Researcher: A lone tyrosine sits among the greasy side chains of this site on our target, a TetR/AcrR family regulator from Neiella.

The target reads: MLASTETILKAARQCFFQHGYTTSSIAMISRYADISRVTIHKQFGSKEQLFRAFLKHEHESQYSKLAGYITDYDCIWQQLEVMLLDWGRPLFEEITDKLVLSDLVRTASDHCQDIFDSHSAVITDFVVSALAEAEKKSQISFAQQSLTPREFAETLVVTAKAIFSISPLTDGKQAVLNNLAIYRAALSR

The starting minibinder reads: SKEWEKAKKKFNEMVDEKVKGLSPEEAEKVRRKNNKMLRLQGNDILASAIKLHIDRLAYIIGQAKKNGIDSEIIKSTEKSLNALIKQYEYLASQ

Co-folded model of the target and the binder:
Amino acid sequence: MLASTETILKAARQCFFQHGYTTSSIAMISRYADISRVTIHKQFGSKEQLFRAFLKHEHESQYSKLAGYITDYDCIWQQLEVMLLDWGRPLFEEITDKLVLSDLVRTASDHCQDIFDSHSAVITDFVVSALAEAEKKSQISFAQQSLTPREFAETLVVTAKAIFSISPLTDGKQAVLNNLAIYRAALSR
Amino acid sequence: SKEWEKAKKKFNEMVDEKVKGLSPEEAEKVRRKNNKMLRLQGNDILASAIKLHIDRLAYIIGQAKKNGIDSEIIKSTEKSLNALIKQYEYLASQ
Repeated sequence: MLASTETILKAARQCFFQHGYTTSSIAMISRYADISRVTIHKQFGSKEQLFRAFLKHEHESQYSKLAGYITDYDCIWQQLEVMLLDWGRPLFEEITDKLVLSDLVRTASDHCQDIFDSHSAVITDFVVSALAEAEKKSQISFAQQSLTPREFAETLVVTAKAIFSISPLTDGKQAVLNNLAIYRAALSR
Repeated sequence: SKEWEKAKKKFNEMVDEKVKGLSPEEAEKVRRKNNKMLRLQGNDILASAIKLHIDRLAYIIGQAKKNGIDSEIIKSTEKSLNALIKQYEYLASQ
């Protein structure tokens, strides 16, 4: 990634989180980045294409953290909690204006579903791996379950996505934690 | 999904063949009709996937109840189910 590309994406993040998609412009992002509009247009194209690139970058930045969730925490439920809270942190803590949040969530839903699908697939594989390790360590058991570890993982990830997409900032965090507690209780040994 | 993207590509190639030789007006009508069909099929596939997860979440809640989870946490899980139901209703209404 070119140095200017990273700078532009950071500026776009700052601008979108402050003003939303609709109000933000390439001119505004140019001022945030101190990089010309021509350069931004050459590298990203339209505002929509820049928004997609920012959102892709935002979601893919979590992939480098996945190994850390496993190594830094021994308990499966701590691993999943930290993963879910890192995933949701922009919605819970960084985007403080509810109208901005609504605009960003709607825009992402309209234009970035493929990015969400790609991210969900990676996170699901991570959760499957984490559940498998937890079962090896006898922290959980699927022996009495009619759903497989993959089916649990898929539903955990899809429900987290659903909570993130429609929950207000303060309710979304508690909702995802309560949902995780349901999975924990379901797999109690 | 990768399979859905592959199916969309093949569908669009078939539409491109159908419109060869048509006037621009006729080609546009054919493309609009086929794009609507593709959108409806995609929404139906995604809605079915969400319905599956509603059913799976209901199963998981049942297991949590057997294991004695706090009833207040069960009540708050309605937000998760409502989120899935809203997503399902949105896709079904497209």

Modeller: That is Tyr183, and the binder meets the site with its second and third helices. Residues numbered above 100 are the target's, and the others we discuss are the binder's. All structures and binding effects here are computed, with nothing measured.

Researcher: Asn67, on helix 2, hydrogen-bonds to the backbone of Ala185 and Ala186 and touches Ser188. What happens to binding if we go with N67K?

Modeller: It is predicted to be roughly unchanged, so the start remains the running best. Lysine rests against Ala185 and hydrogen-bonds to Ser188, apparently trading one set of bonds for another.

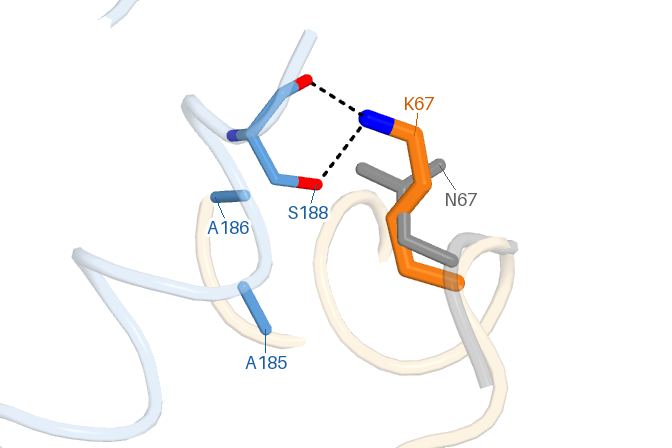
N67K near Ala185, Ala186 and Ser188, with the old side chain gray, the new one orange and target residues blue. Throughout, dashed lines are the polar contacts of just the one model drawn; some don't hold up in repeat predictions, and the text doesn't count them.

Researcher: Neighbouring Gln63 lies against Ala186. Would Q63T with N67L hurt how this binder sticks to the target?

Modeller: Yes, it's predicted to hurt badly, and no reliable binding mode emerges. Leucine's side chain cannot hydrogen-bond as asparagine and lysine do, which may matter, but either swap could be responsible.

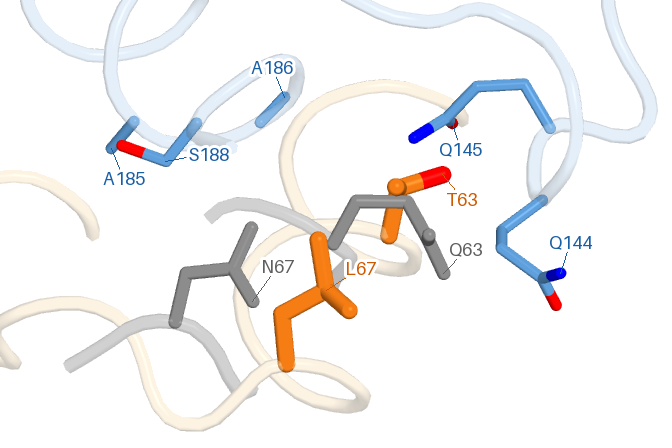
Q63T and N67L overlaid on the earlier pose, near Gln145, Ala185, Ala186 and Ser188.

Researcher: Arg56, on helix 2, forms salt bridges with Glu151 and Glu154 and touches Leu147 and Thr155. Ser76, on helix 3, hydrogen-bonds to Asn178. What happens to binding when the binder carries R56D and S76G?

Modeller: It probably deteriorates sharply, with no dependable placement. Aspartate would face two like charges, and glycine tends to loosen helices, though this step cannot separate the effects.

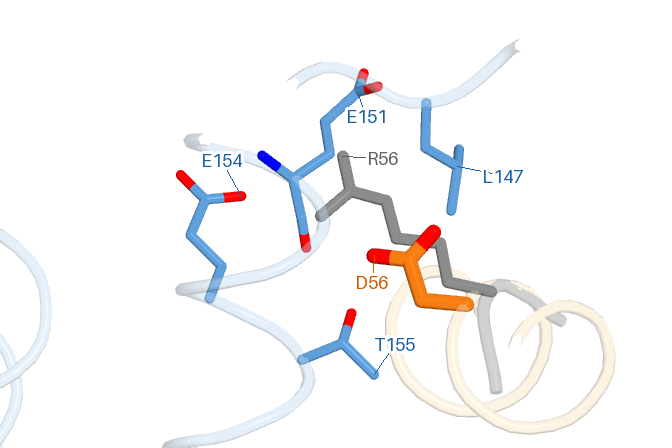
R56D overlaid on the earlier pose, near Leu147, Glu151, Glu154 and Thr155.

Researcher: Rate R56N alone, at that same salt-bridging arginine: helps, hurts, or neutral?

Modeller: Hurts greatly, by prediction, and the complex is again uncertain. Even a neutral replacement fares poorly, suggesting that the glutamate pair needs arginine's charge, reach or both.

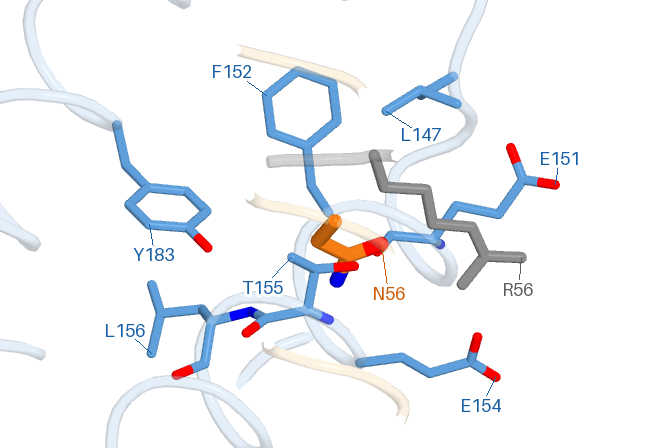
R56N overlaid on the earlier pose, near Leu147, Glu151, Glu154 and Thr155.

Researcher: Ile74, on helix 3, only grazes Ile182. What is the net effect on binding when the running best takes I74V?

Modeller: No net effect is predicted. Valine grazes it too, so the missing carbon probably contributed little.

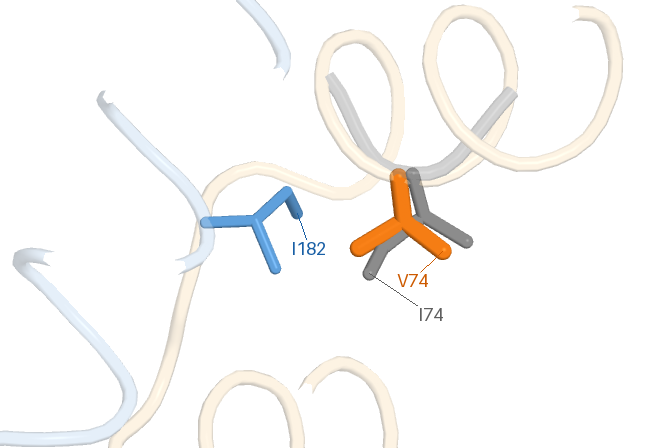
I74V beside Ile182.

Researcher: Ala64, on helix 2, nestles against Ile182, Ala185 and Ala186, while Gln87 has no lasting target contact. What happens if we go with A64Y and Q87W?

Modeller: Predicted binding gets much weaker, with no trustworthy pose. A tyrosine ring may not fit where alanine sits so close, but the tryptophan could also be at fault.

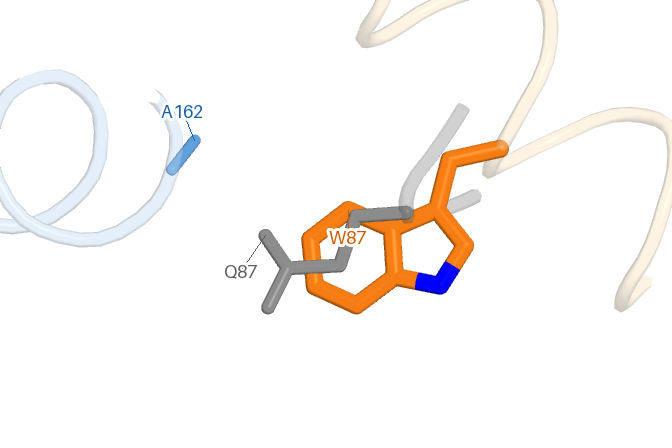
Q87W overlaid on the earlier pose, near Ala162.

Researcher: His53, on helix 2, touches Glu154, Thr155 and Val158 and hydrogen-bonds to Thr155. Would H53N hurt?

Modeller: No, likely no real effect. Asparagine keeps the bond to Thr155 and the contact with Val158, so the ring seems dispensable.

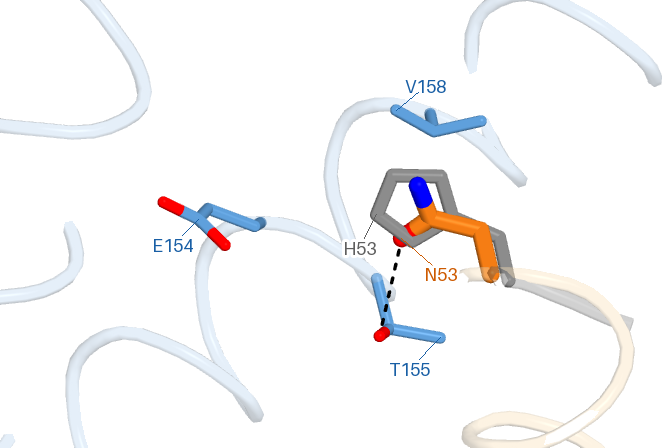
H53N beside Glu154, Thr155 and Val158.

Researcher: Ser1, at the binder's tip, brushes Asp117. What happens to binding when it carries S1N?

Modeller: It probably stays level. Asparagine hydrogen-bonds to Asp117, but a bond from a mobile chain end may be worth little.

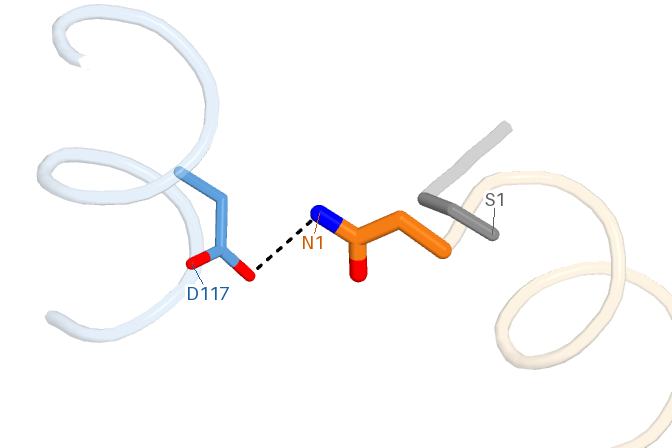
S1N beside Asp117.

Researcher: Ser80, on helix 3, scarcely reaches Ala175. Rate S80N: helps, hurts, or neutral?

Modeller: Neutral, as modelled. Asparagine only skims Ile166 and Ala175, whose nonpolar side chains offer its amide no partner. The start is still the running best.

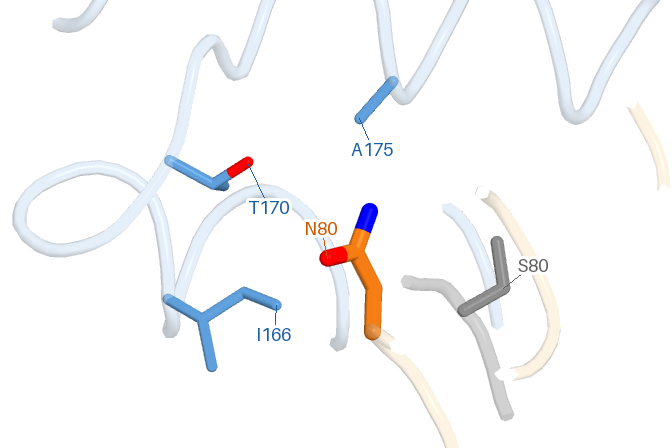
S80N near Ile166, Thr170 and Ala175, with the old binder overlaid on the new pose.

Researcher: Thr77, on helix 3, leans on Ile182. What is the net effect of T77N?

Modeller: A predicted net gain, and this becomes the running best. Asparagine still touches Ile182 and adds hydrogen bonds to Asn179 and the backbone of Asn178. An amide can both donate and accept, which plausibly suits this polar patch. Elsewhere, Ile60 gains contact with Ile182, while His53 loses its bond to Thr155.

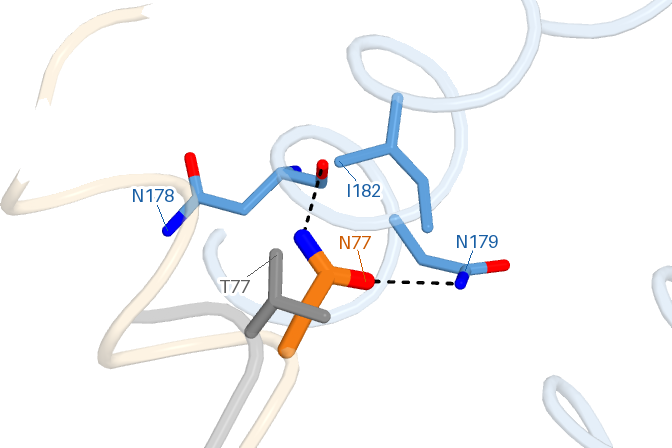
T77N beside Asn178, Asn179 and Ile182.

Researcher: Ser76 touches Asn178 and hydrogen-bonds to it. What happens if we go with S76L?

Modeller: Predicted binding gets weaker, so serine stays. Leucine keeps the contact but cannot make the bond, a likely cause of the loss. Ile60 also slips off Ile182.

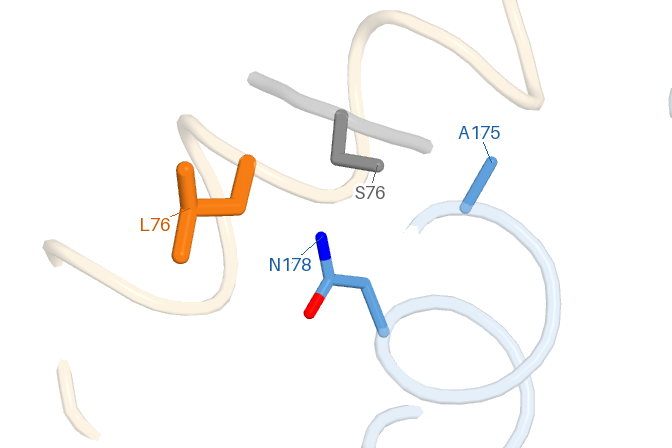
S76L beside Ala175 and Asn178.

Researcher: Arg56 still bridges the glutamates, and Ile61 lightly touches Ile182. Would R56E with I61R hurt?

Modeller: Yes, it's predicted to hurt severely, leaving no credible arrangement. Glutamate should be repelled by Glu151 and Glu154, consistent with the earlier losses at position 56, although I61R may contribute.

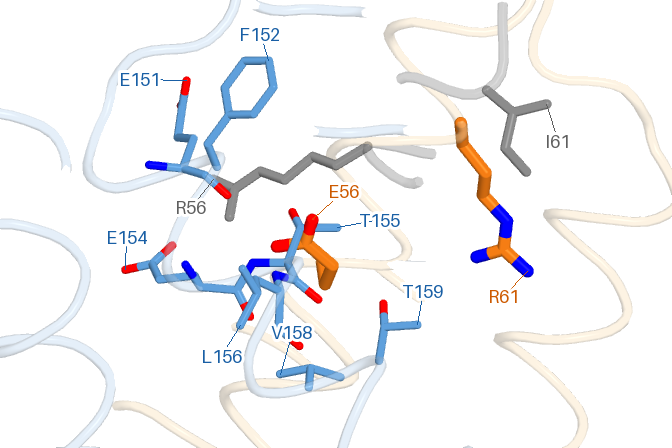
R56E and I61R overlaid on the earlier pose, near Glu151, Glu154 and Thr155.

Researcher: His53 now touches Glu154 and Val158, and Asn67 touches Ala185 and bonds to its backbone. What happens when the binder carries H53N and N67K?

Modeller: Binding probably improves, and both swaps join T77N in the running best. Asn53 hydrogen-bonds to the side chain and backbone of Thr155. Lys67 keeps the Ala185 bond and adds bonds to Ser188. Each swap was neutral on the starting design, so the gain may depend on their pairing or on Asn77, and neither earns sole credit.

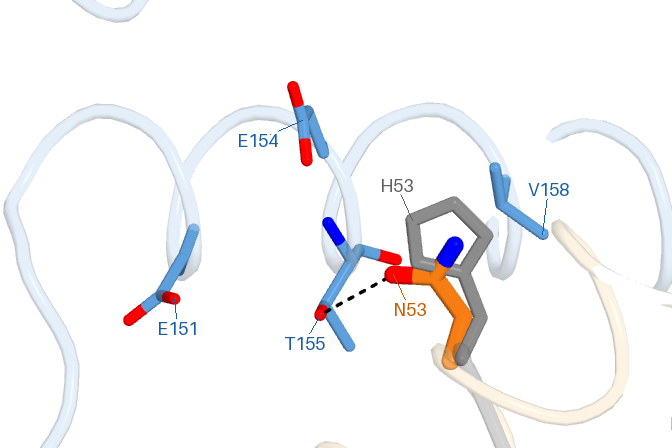
H53N beside Glu151, Glu154, Thr155 and Val158.

Researcher: Lys8, on helix 1, has no persistent target contact. Rate K8R: helps, hurts, or neutral?

Modeller: Neutral, by prediction. Arginine keeps the charge and only brushes Asp114, probably too lightly to matter.

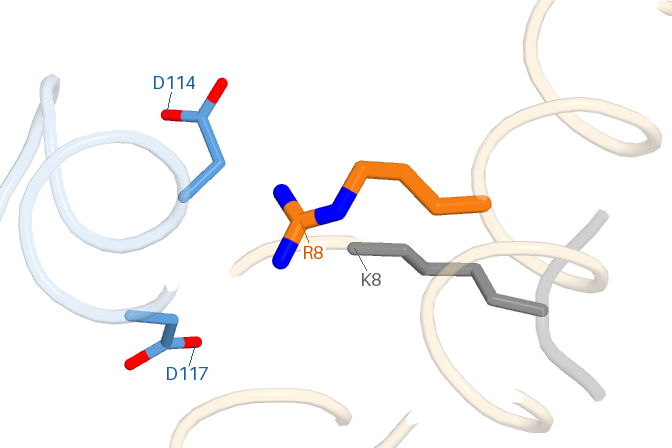
K8R near Asp114 and Asp117.

Researcher: Ile60, on helix 2, sits among Leu147, Phe152, Thr155, Ile182 and Tyr183. What is the net effect of I60K?

Modeller: A large predicted loss. The binder adopts a different pose, with lysine just grazing Gln113. Burying a charge in that mostly nonpolar pocket is presumably too costly.

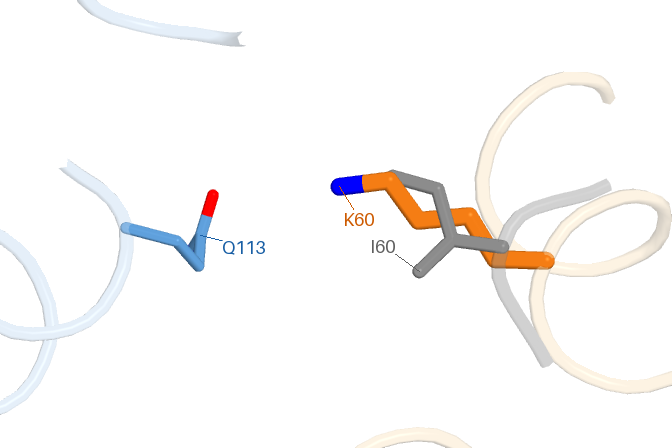
I60K near Gln113, with the old binder overlaid on the new pose.

Researcher: Asn77 bonds to Asn178 and Asn179 and touches Ile182. What happens if we go with N77R?

Modeller: Predicted binding gets far weaker. Arginine forms a salt bridge with Asp117, but in a different pose. It is probably too long for a spot that accommodates threonine and asparagine.

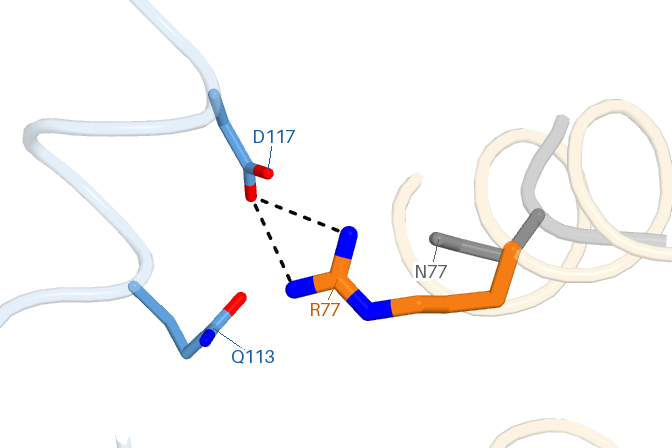
N77R near Gln113 and Asp117, with the old binder overlaid on the new pose.

Researcher: Glu5, on helix 1, lies near the like-charged Asp117, and Lys8 has no steady partner. Would E5I with K8R hurt?

Modeller: No, likely no real effect, and neither is kept. Ile5 rests on Asp117, while Arg8 forms a salt bridge with it and touches Asp114. These contacts look favorable and don't explain the flat result.

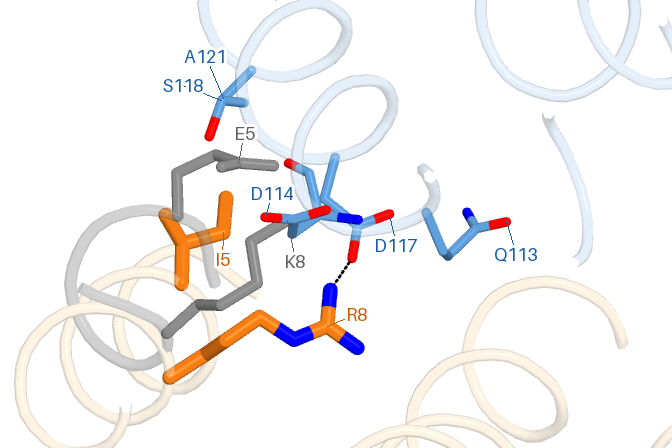
E5I and K8R near Asp114 and Asp117, with the old binder overlaid on the new pose.

Researcher: Ile60 fills the pocket by Tyr183, and Glu89, on helix 3, makes no regular target contact. What happens when the binder carries I60L and E89K?

Modeller: Binding probably stays level, so the running best stands. Leucine keeps Leu147, Phe152 and Tyr183 but loses Thr155 and Ile182, and Lys89 finds no partner. The pocket seems to tolerate another aliphatic residue of the same size.

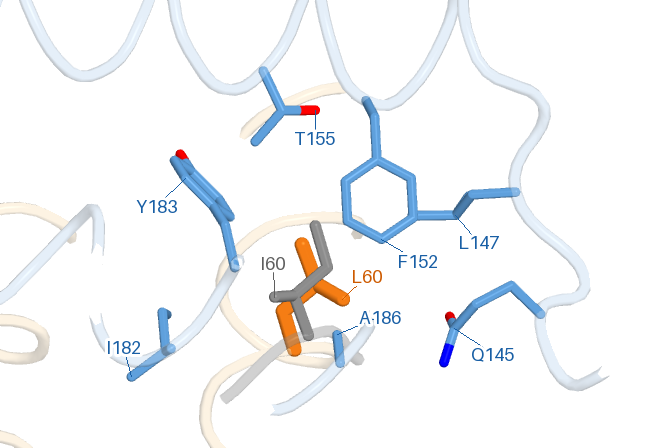
I60L among Leu147, Phe152, Thr155, Ile182 and Tyr183.

Researcher: Which design comes out best overall?

Modeller: The one carrying H53N, N67K and T77N. It is predicted to bind far better than the start, with a confidently modelled interface.

Its sequence is: SKEWEKAKKKFNEMVDEKVKGLSPEEAEKVRRKNNKMLRLQGNDILASAIKLNIDRLAYIIGQAKKKGIDSEIIKSNEKSLNALIKQYEYLASQ

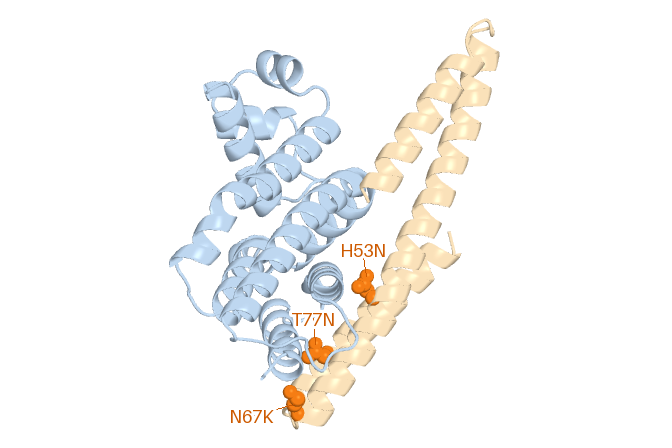
The final complex, with the target pale blue, the binder pale orange and side chains that differ from the start as orange spheres.

Researcher: So what does this target want from a binder?

Modeller: The predictions favor an aliphatic residue at 60, in the pocket by Phe152 and Tyr183, and arginine at 56, facing Glu151 and Glu154. Around these they favor hydrogen bonders: serine at 76 and asparagine at 77 for Asn178 and Asn179, plus asparagine at 53 together with lysine at 67 for Thr155, Ala185 and Ser188. Tyr59 also bonds to Gln145 and Ser146, though it was never varied.

They disfavor lysine at 60, a short neutral or acidic residue at 56, leucine at 76 and arginine at 77. Bulk at 64 and leucine at 67 are suspect, but appear only in paired swaps. Extra contacts from helix 1 to Asp117 bring no predicted gain.